A helical tyrosine, flanked by leucines, glycines and arginines, marked the site on a Leptospira integrase/recombinase addressed by a 63-residue minibinder. All structures and binding outcomes described here were computed, and none was measured in an assay.

Target sequence: MNLRKTNPENEEYKNILTDLEIRSLINASRDKPDHFVRIRFLIMFGLKPEELISIRCGDVDLENQLLMVRGDRGRKDRHLKISPFLLGDFYGTVRHKNPEEYLFPGRNGKLHPKTIQKFFEKLEHKTGIQVSCSKIRETIAVRLSSRGFSIQFIADFLGLKTRRAVYQLIGKKSKSKAVKKFSLDEILDIET

Starting binder sequence: MNKDDVKRILNMIFVLMKKKLPPEKKKKLQKLHDEYDKLIDEYPDDAEKLLEEFRKKAEEIAQ

In silico complex, binder last:
């Protein structure tokens, strides 16, 4: 009987980054233009490290204001709307690059995932704020949920495979928003 | 605003206006963008004034 462990995180929502913390993280990145662009991309799109390092300049469609984030084999690519606040950064980054080039390159082509981990460690050192791709994605999921966006919308935005993954990310047990088939058995399972 | 912030706004305006223009006006707008991008680098203390001048001239190109 281990189902209680999936429910002990009965907190309404996980602790997320506040607006002040987000501003601090962004401001701490201003001294390095590529870091300033990187943190804002991570915050606005909720990308996983492997997604960020894999973006190519050809995945950016400035005409339609869309970013394509490639899915794994067996999953669909997702298209994310580019905020006007990022258009200047996208153009500045891609204007002199071939479509095959990485948007965020490393010294020898693709950035290493550990570079993103070290980037967050440096931000934590500068600001005192614990940050990771996971924390940013939790923050996005919680904020979207609290504004009434559906579980399916959040799953699609973050590239999550299941509704359960969304609930685990926000810290709530999976449940129907519409009252449709609500039953006493579900309530008893939560309490037992 | 510092010059990097101004250049980001210059780029944003350029992208948004360019997509609505016919090809010959896109070319004129590209030339104007590149001119002001360089001027902002050369005269960072005047960056905000240069951005306003760009906006006015870009509007003239559009109509």
């Amino acid at each position: 009987m281990n189902l209680r462990k999936t429910n002990p995180e009965n907190e309404e929502y996980k602790n997320i980054l506040t607006d002040l913390e987000i501003r601090s993280l962004i401001n701490a990145s201003r001294d390095k233009p590529d870091h300033f662009v990187r943190i804002r991309f991570l915050i606005m799109f909720g990308l996983k490290p492997e997604e960020l390092i894999s973006i190519r300049c050809g995945d950016v469609d400035l005409e339609n204001q869309l970013l394509m984030v490639r899915g794994d084999r067996g999953r669909k690519d997702r298209h994310l709307k580019i905020s006007p606040f990022l258009l200047g950064d996208f153009y500045g980054t891609v204007r002199h690059k071939n479509p095959e080039e990485y948007l965020f390159p490393g010294r020898n082509g693709k950035l290493h995932p550990k570079t993103i981990q070290k980037f967050f460690e440096k931000l934590e050192h500068k600001t005192g704020i614990q940050v990771s791709c996971s924390k940013i994605r939790e923050t996005i999921a919680v904020r979207l949920s609290s504004r009434g966006f559906s579980i399916q919308f959040i799953a699609d935005f973050l590239g999550l495979k299941t509704r359960r993954a969304v609930y685990q990310l926000i810290g709530k047990k999976s449940k129907s928003k519409a009252v449709k088939k609500f039953s006493l058995d579900e309530i008893l399972d939560i309490e037992t | 605003m510092n010059k990097d912030d101004v250049k980001r706004i210059l780029n944003m305006i350029f992208v948004l206006m360019k997509k609505k223009l016919p090809p010959e006006k896109k070319k004129k707008l590209q030339k104007l963008h590149d001119e002001y991008d360089k001027l902002i680098d050369e005269y960072p203390d005047d960056a905000e004034k240069l951005l306003e001048e760009f906006r006015k001239k870009a509007e003239e190109i559009a109509q």

In the starting model this tyrosine, target Y91, met binder N11, F14 and V15 from helix 1 and Q30 and H33 from helix 2. Each step introduced substitutions into the template, meaning the best design up to that point.

Step 1 introduced D5E+N11Y in helix 1. Binder D5 had formed a salt bridge with target R30, while N11 lay against target G88 and Y91 and hydrogen-bonded to the glycine's backbone. Of the two designs, the better predicted binder was the template, by far. The variant could not be placed reliably, leaving its contacts unknown.

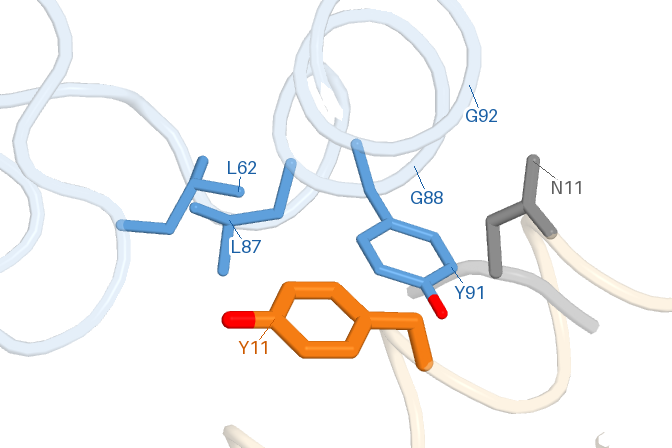
Binder N11Y near target G88, Y91 and G92, with the old side chain in gray, the new one in orange and target residues in blue. Only one of the repeated predictions is pictured each time, with dashes for its possible hydrogen bonds; the text goes by what most predictions agree on, which may be fewer bonds.

Step 2 tested N11Y alone, replacing the asparagine that touched target G88 and Y91. Predicted affinity went down sharply, and no dependable binding mode emerged. In this template, the surroundings probably could not accommodate a large ring in place of a small amide bonded to the target backbone.

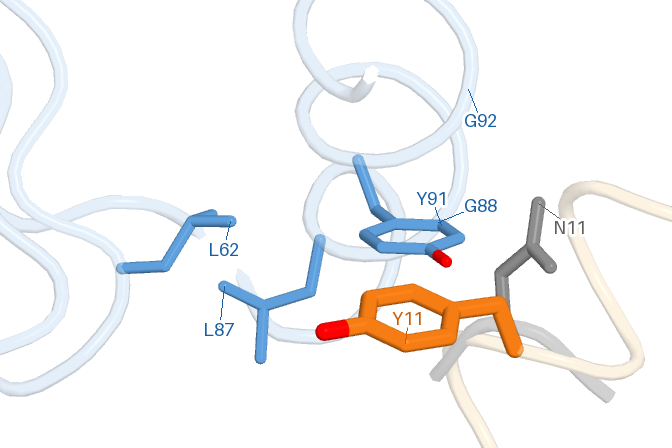
Binder N11Y with target L62, L87, G88, Y91 and G92.

Step 3 was L16F+D34E. Binder L16 in helix 1 had rested on target L87, and D34 in helix 2 had paired with target R95. Relative to the template, modelled binding deteriorated. The variant's position was uncertain, and the cost of a bulkier hydrophobe could not be separated from that of a longer acid.

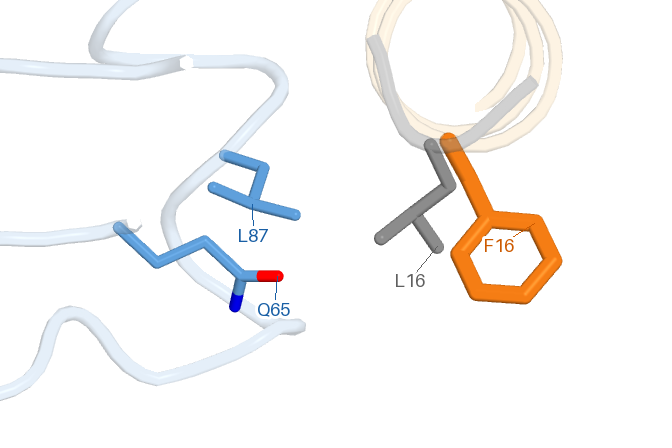
Binder L16F beside target Q65 and L87.

Step 4 combined K19Y+H33W. Binder K19 had contacted target E63 and hydrogen-bonded to Q65, and binder H33 had leaned on target Y91. With both substitutions, the computed complex was about as tight as before, and the template was retained. Y19 met target L62 and E63, and W33 met target Y91 and R95. Added packing may have offset the lost hydrogen bond.

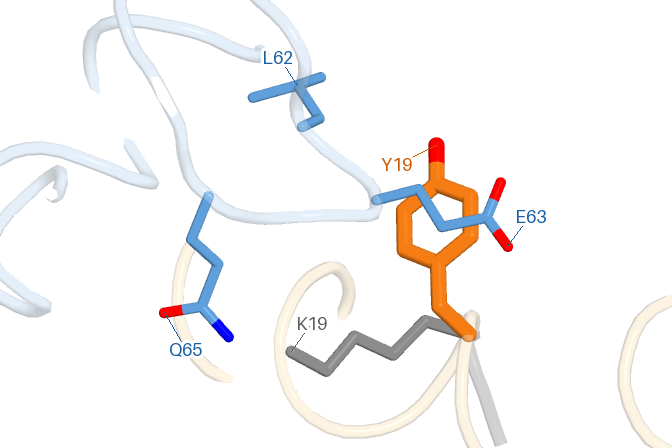
Binder K19Y with target L62, E63 and Q65.

Step 5 made R8K+K19M in helix 1. Binder R8 had lain against target F36 and D89, close to the like charges of R30 and R40, while binder K19 reached target E63 and Q65. Modelled with the target, the variant seemed a much weaker binder and had no clear orientation. Losing either the broad guanidinium group or the hydrogen bond to Q65 could have been responsible.

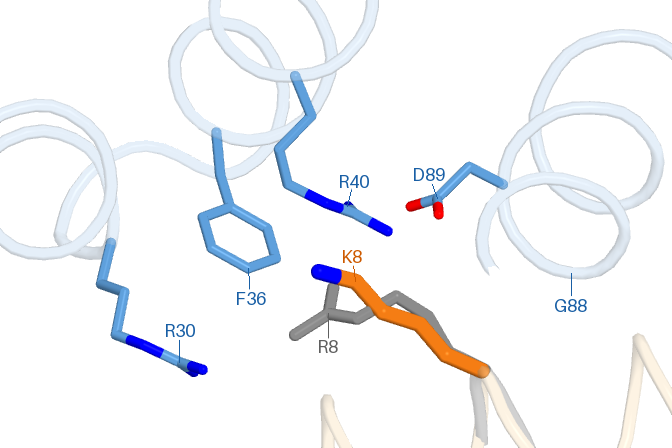
Binder R8K, laid onto the template's pose, near target R30, F36, R40 and D89.

Step 6 introduced R8V+V15W. Binder R8 had touched target F36 and D89, and V15 had nestled among target L62, L87 and Y91. The prediction was that adopting this pair would bring a large loss of binding. No trustworthy complex resulted. Valine plausibly fell short of the arginine's partners, tryptophan overfilled the hydrophobic patch, or both.

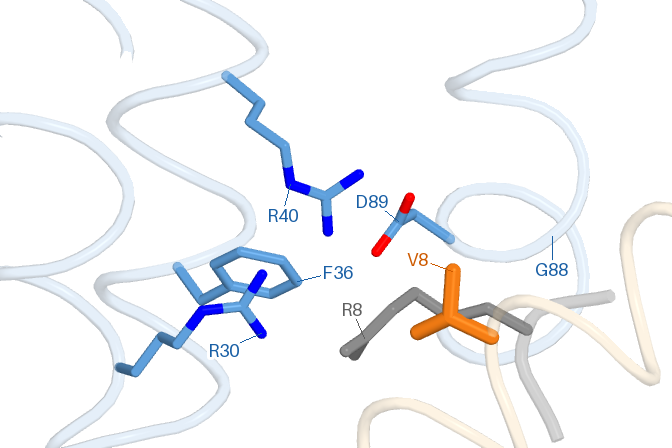
Binder R8V near target F36, G88 and D89.

Step 7 paired N11F+K26Y. Binder N11 had bonded to the backbone of target G88, whereas K26 in helix 2 only grazed target E63. Between template and variant, the calculation strongly preferred the template. The variant found no convincing placement. The resemblance to step 2 suggested that a ring at position 11 again fitted this template poorly, although K26Y was not tested alone.

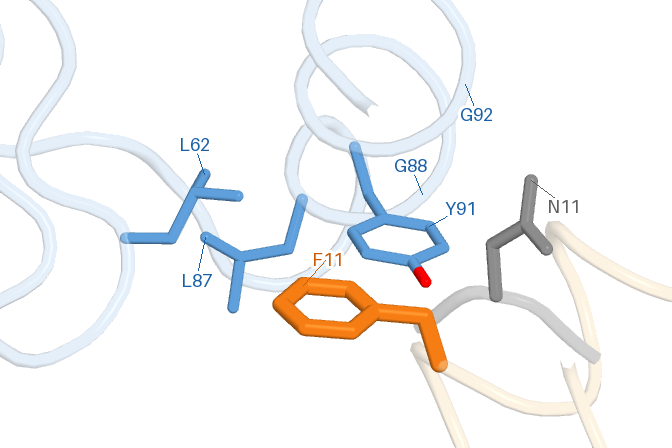
Binder N11F near target L87, G88 and Y91.

Step 8 applied L16W+K26N to binder residues that had rested on target L87 and brushed target E63, respectively. Under these substitutions, expected affinity went down, and the new contacts could not be assigned. As in step 3, an aromatic residue at position 16 may have fitted less well than leucine, but neither step isolated it.

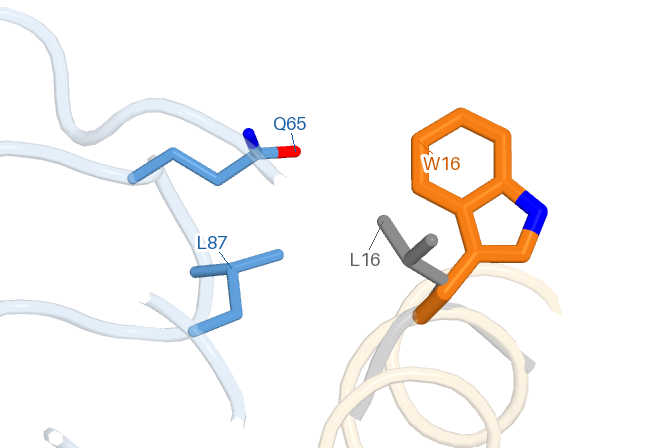
Binder L16W, superposed on the template's pose, beside target Q65 and L87.

Step 9 was D4F+D34E. Binder D4, early in helix 1, had no persistent partner, and D34 formed a salt bridge with target R95. Predicted binding improved, and the variant became the template. F4 settled against target P33, while E34 only skimmed R95. Binder M12 loosened from target P84, and binder Q30 lost its hydrogen bond to Y91. Aromatic rings pack well on proline, making F4 the likelier, though unproven, source of the gain.

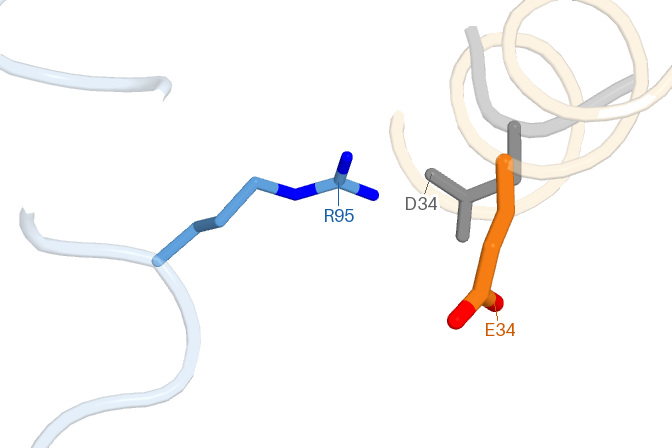
Binder D34E beside target R95.

Step 10 introduced D5E+K18M in helix 1. Binder D5 had paired with target R30, and K18 had no lasting contact. With these changes the modelled complex was weaker. E5 kept the salt bridge, M18 remained unengaged, and binder R8 no longer lay close to target R30. These contacts did not explain the decline.

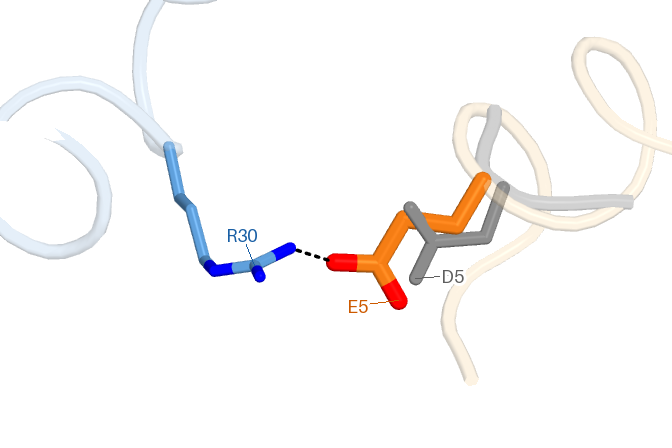
Binder D5E beside target R30.

Step 11 made F14I+V15K. Both binder residues had pressed against target Y91, with V15 also meeting target L62 and L87. In the model, the variant appeared to bind far more weakly and lacked a reliable pose. Burying a lysine charge among hydrophobic side chains was a likely penalty, possibly compounded by removal of the phenylalanine ring.

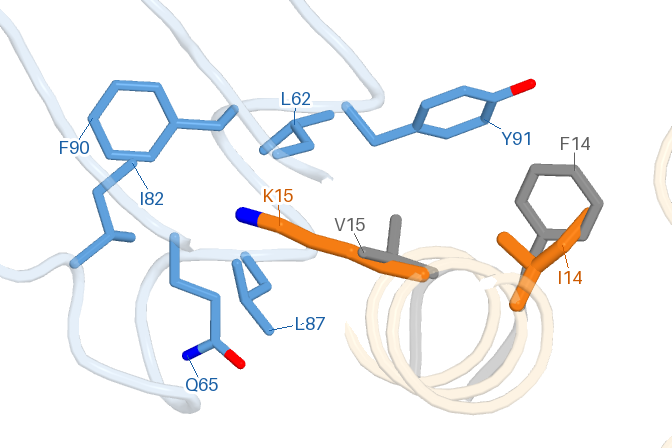
Binder F14I+V15K, laid onto the template's pose, with target L62, L87 and Y91.

Step 12 tested R8D+V15S. In this template binder R8 lay on target F36 and formed a salt bridge with D89, while binder V15 occupied the patch beside target L87. Taking on both substitutions was predicted to cost a great deal of binding, and the geometry was unresolved. Aspartate might have repelled target D89, and serine would have offered the patch little nonpolar surface.

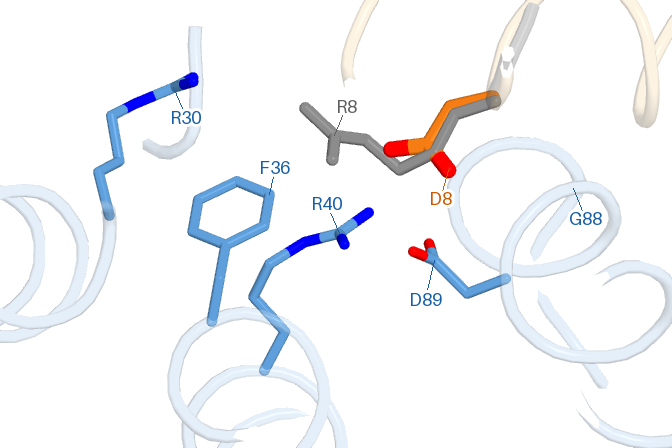
Binder R8D, superposed on the template's pose, near target R30, F36, R40 and D89.

Step 13 introduced D37F alone, at a helix 2 residue that had formed a salt bridge with target R95. Of the two designs, the template was the better predicted binder. F37 lay against R95, which now paired with binder E34. Apparently neither contact made up for the carboxylate lost at position 37.

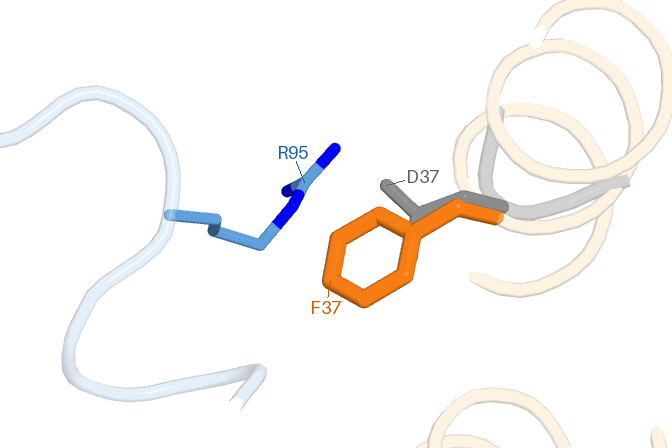
Binder D37F beside target R95.

Step 14 combined N11Y+H33V. Binder N11 had bonded to the backbone of target G88, and both it and H33 had touched target Y91. Computed affinity went up, and the variant became the template. Y11 spread over target G88, Y91, G92 and R95 and hydrogen-bonded to the arginine. V33 scarcely reached Y91, and binder Q30 regained its hydrogen bond to that residue.

Glycines leave a flat patch of helix that suits a ring, and shrinking binder residue 33 may have supplied room that was missing in steps 1, 2 and 7. However, the template had also acquired D4F+D34E since then, so the reversal could not be assigned to H33V alone.

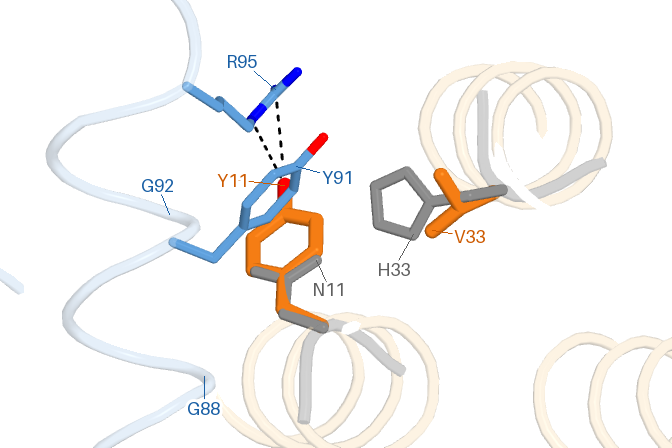
Binder N11Y+H33V with target G88, Y91, G92 and R95.

Step 15 was M12R+Q30H. Binder M12 in helix 1 had made only glancing contact with target P84 and G88, and Q30 had hydrogen-bonded to target Y91. Relative to the template, predicted binding improved, and both substitutions were carried forward. R12 formed a salt bridge with target E191, while H30 hardly met Y91. Binder E34 also paired with target R95, and binder R8 was no longer near target R30. Better charge matching probably contributed, although neither substitution was tested separately.

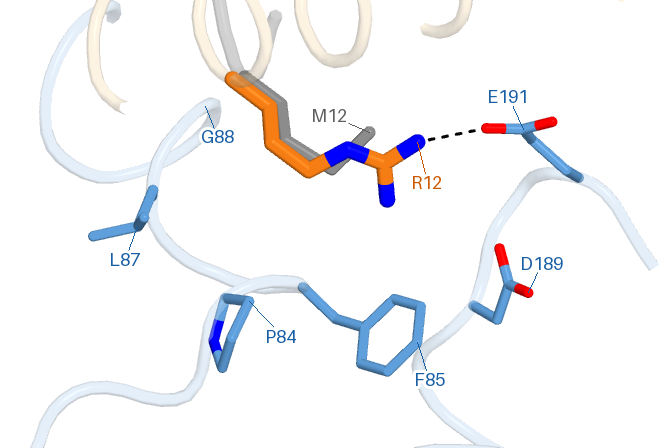
Binder M12R with target P84, F85, D189 and E191.

Step 16 introduced I9E+V15I in helix 1. Binder I9 had lain against target I190 and E191, and V15 against target L62, L87 and Y91. With this pair, the computed complex was weaker. I15 kept the valine's partners, but E9 held no stable contact. Replacing a hydrophobe with an acid beside target E191 seemed the likelier cause, though crowding by isoleucine was not excluded.

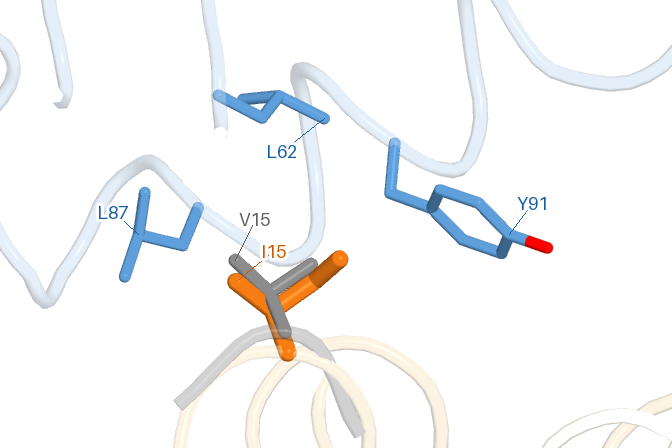
Binder V15I among target L62, L87 and Y91.

Step 17 made E34R+D37L. Both binder acids had paired with target R95, and E34 had also hydrogen-bonded to target H96. Modelled in complex, the variant seemed a far weaker binder and could not be positioned with confidence. Removing both acids and placing a positive charge near R95 probably turned attraction into repulsion.

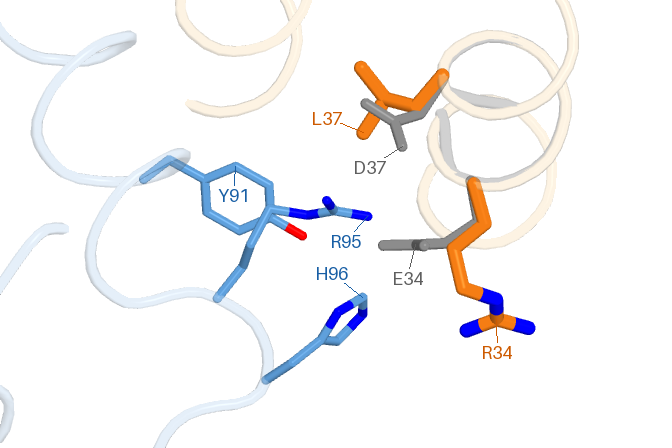
Binder E34R+D37L, laid onto the template's pose, with target Y91, R95 and H96.

Step 18 tested Y43N, at a binder loop residue with no sustained target contact. The calculation indicated that this substitution would improve binding, and it was kept. N43 likewise had no steady partner on the target, so the contacts offered no explanation.

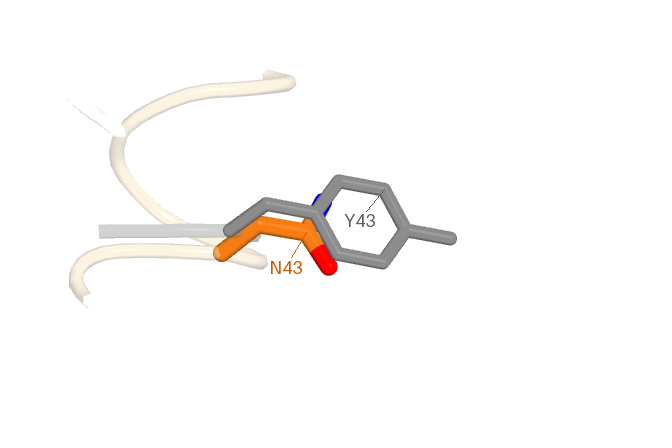
Binder Y43N, with no target residue close enough to be drawn.

The best design overall came from step 18 and carried D4F+N11Y+M12R+Q30H+H33V+D34E+Y43N. It was predicted to bind far better than the starting design, and its interface was modelled with confidence.

Final binder sequence: MNKFDVKRILYRIFVLMKKKLPPEKKKKLHKLVEEYDKLIDENPDDAEKLLEEFRKKAEEIAQ

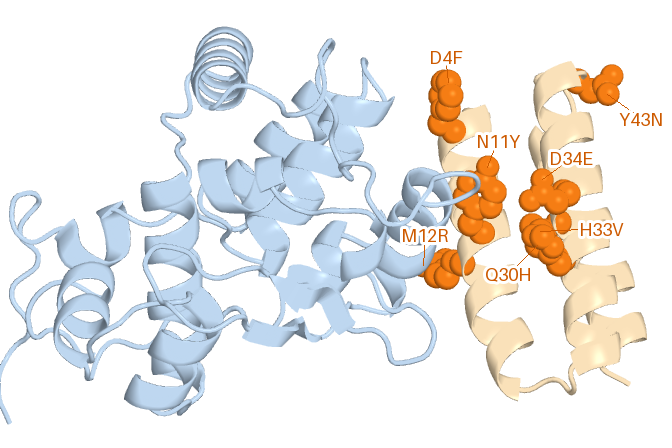
The final complex, with the target in pale blue, the binder in pale orange and side chains that differ from the start as orange spheres.

Taken together, the predictions favored a nonpolar core on binder helix 1, with F14 against target Y91, a compact V15 among target L62, L87 and Y91, and L16 on target L87. The favored design extended this surface with an aromatic residue at position 4 on target P33 and an aliphatic one at position 9 on target I190. Tyrosine at position 11 covered target G88 and G92, but was favored only alongside the small V33 in a template carrying D4F+D34E.

Around that core, the predictions favored complementary charges. Binder D5 faced target R30, and binder E34 and D37 faced target R95. Among the binder's arginines, R8 paired with target D89, R12 with target D189 and E191, and R55 of helix 3 with target E191, while binder K19 hydrogen-bonded to target Q65. The models disfavored removing the acid at position 37 or placing a ring at position 11 of the starting design. On the less direct evidence of paired substitutions, they also disfavored replacing R8, lengthening D5, an acid at position 9, aromatic residues at position 16, and larger, polar or charged side chains at position 15.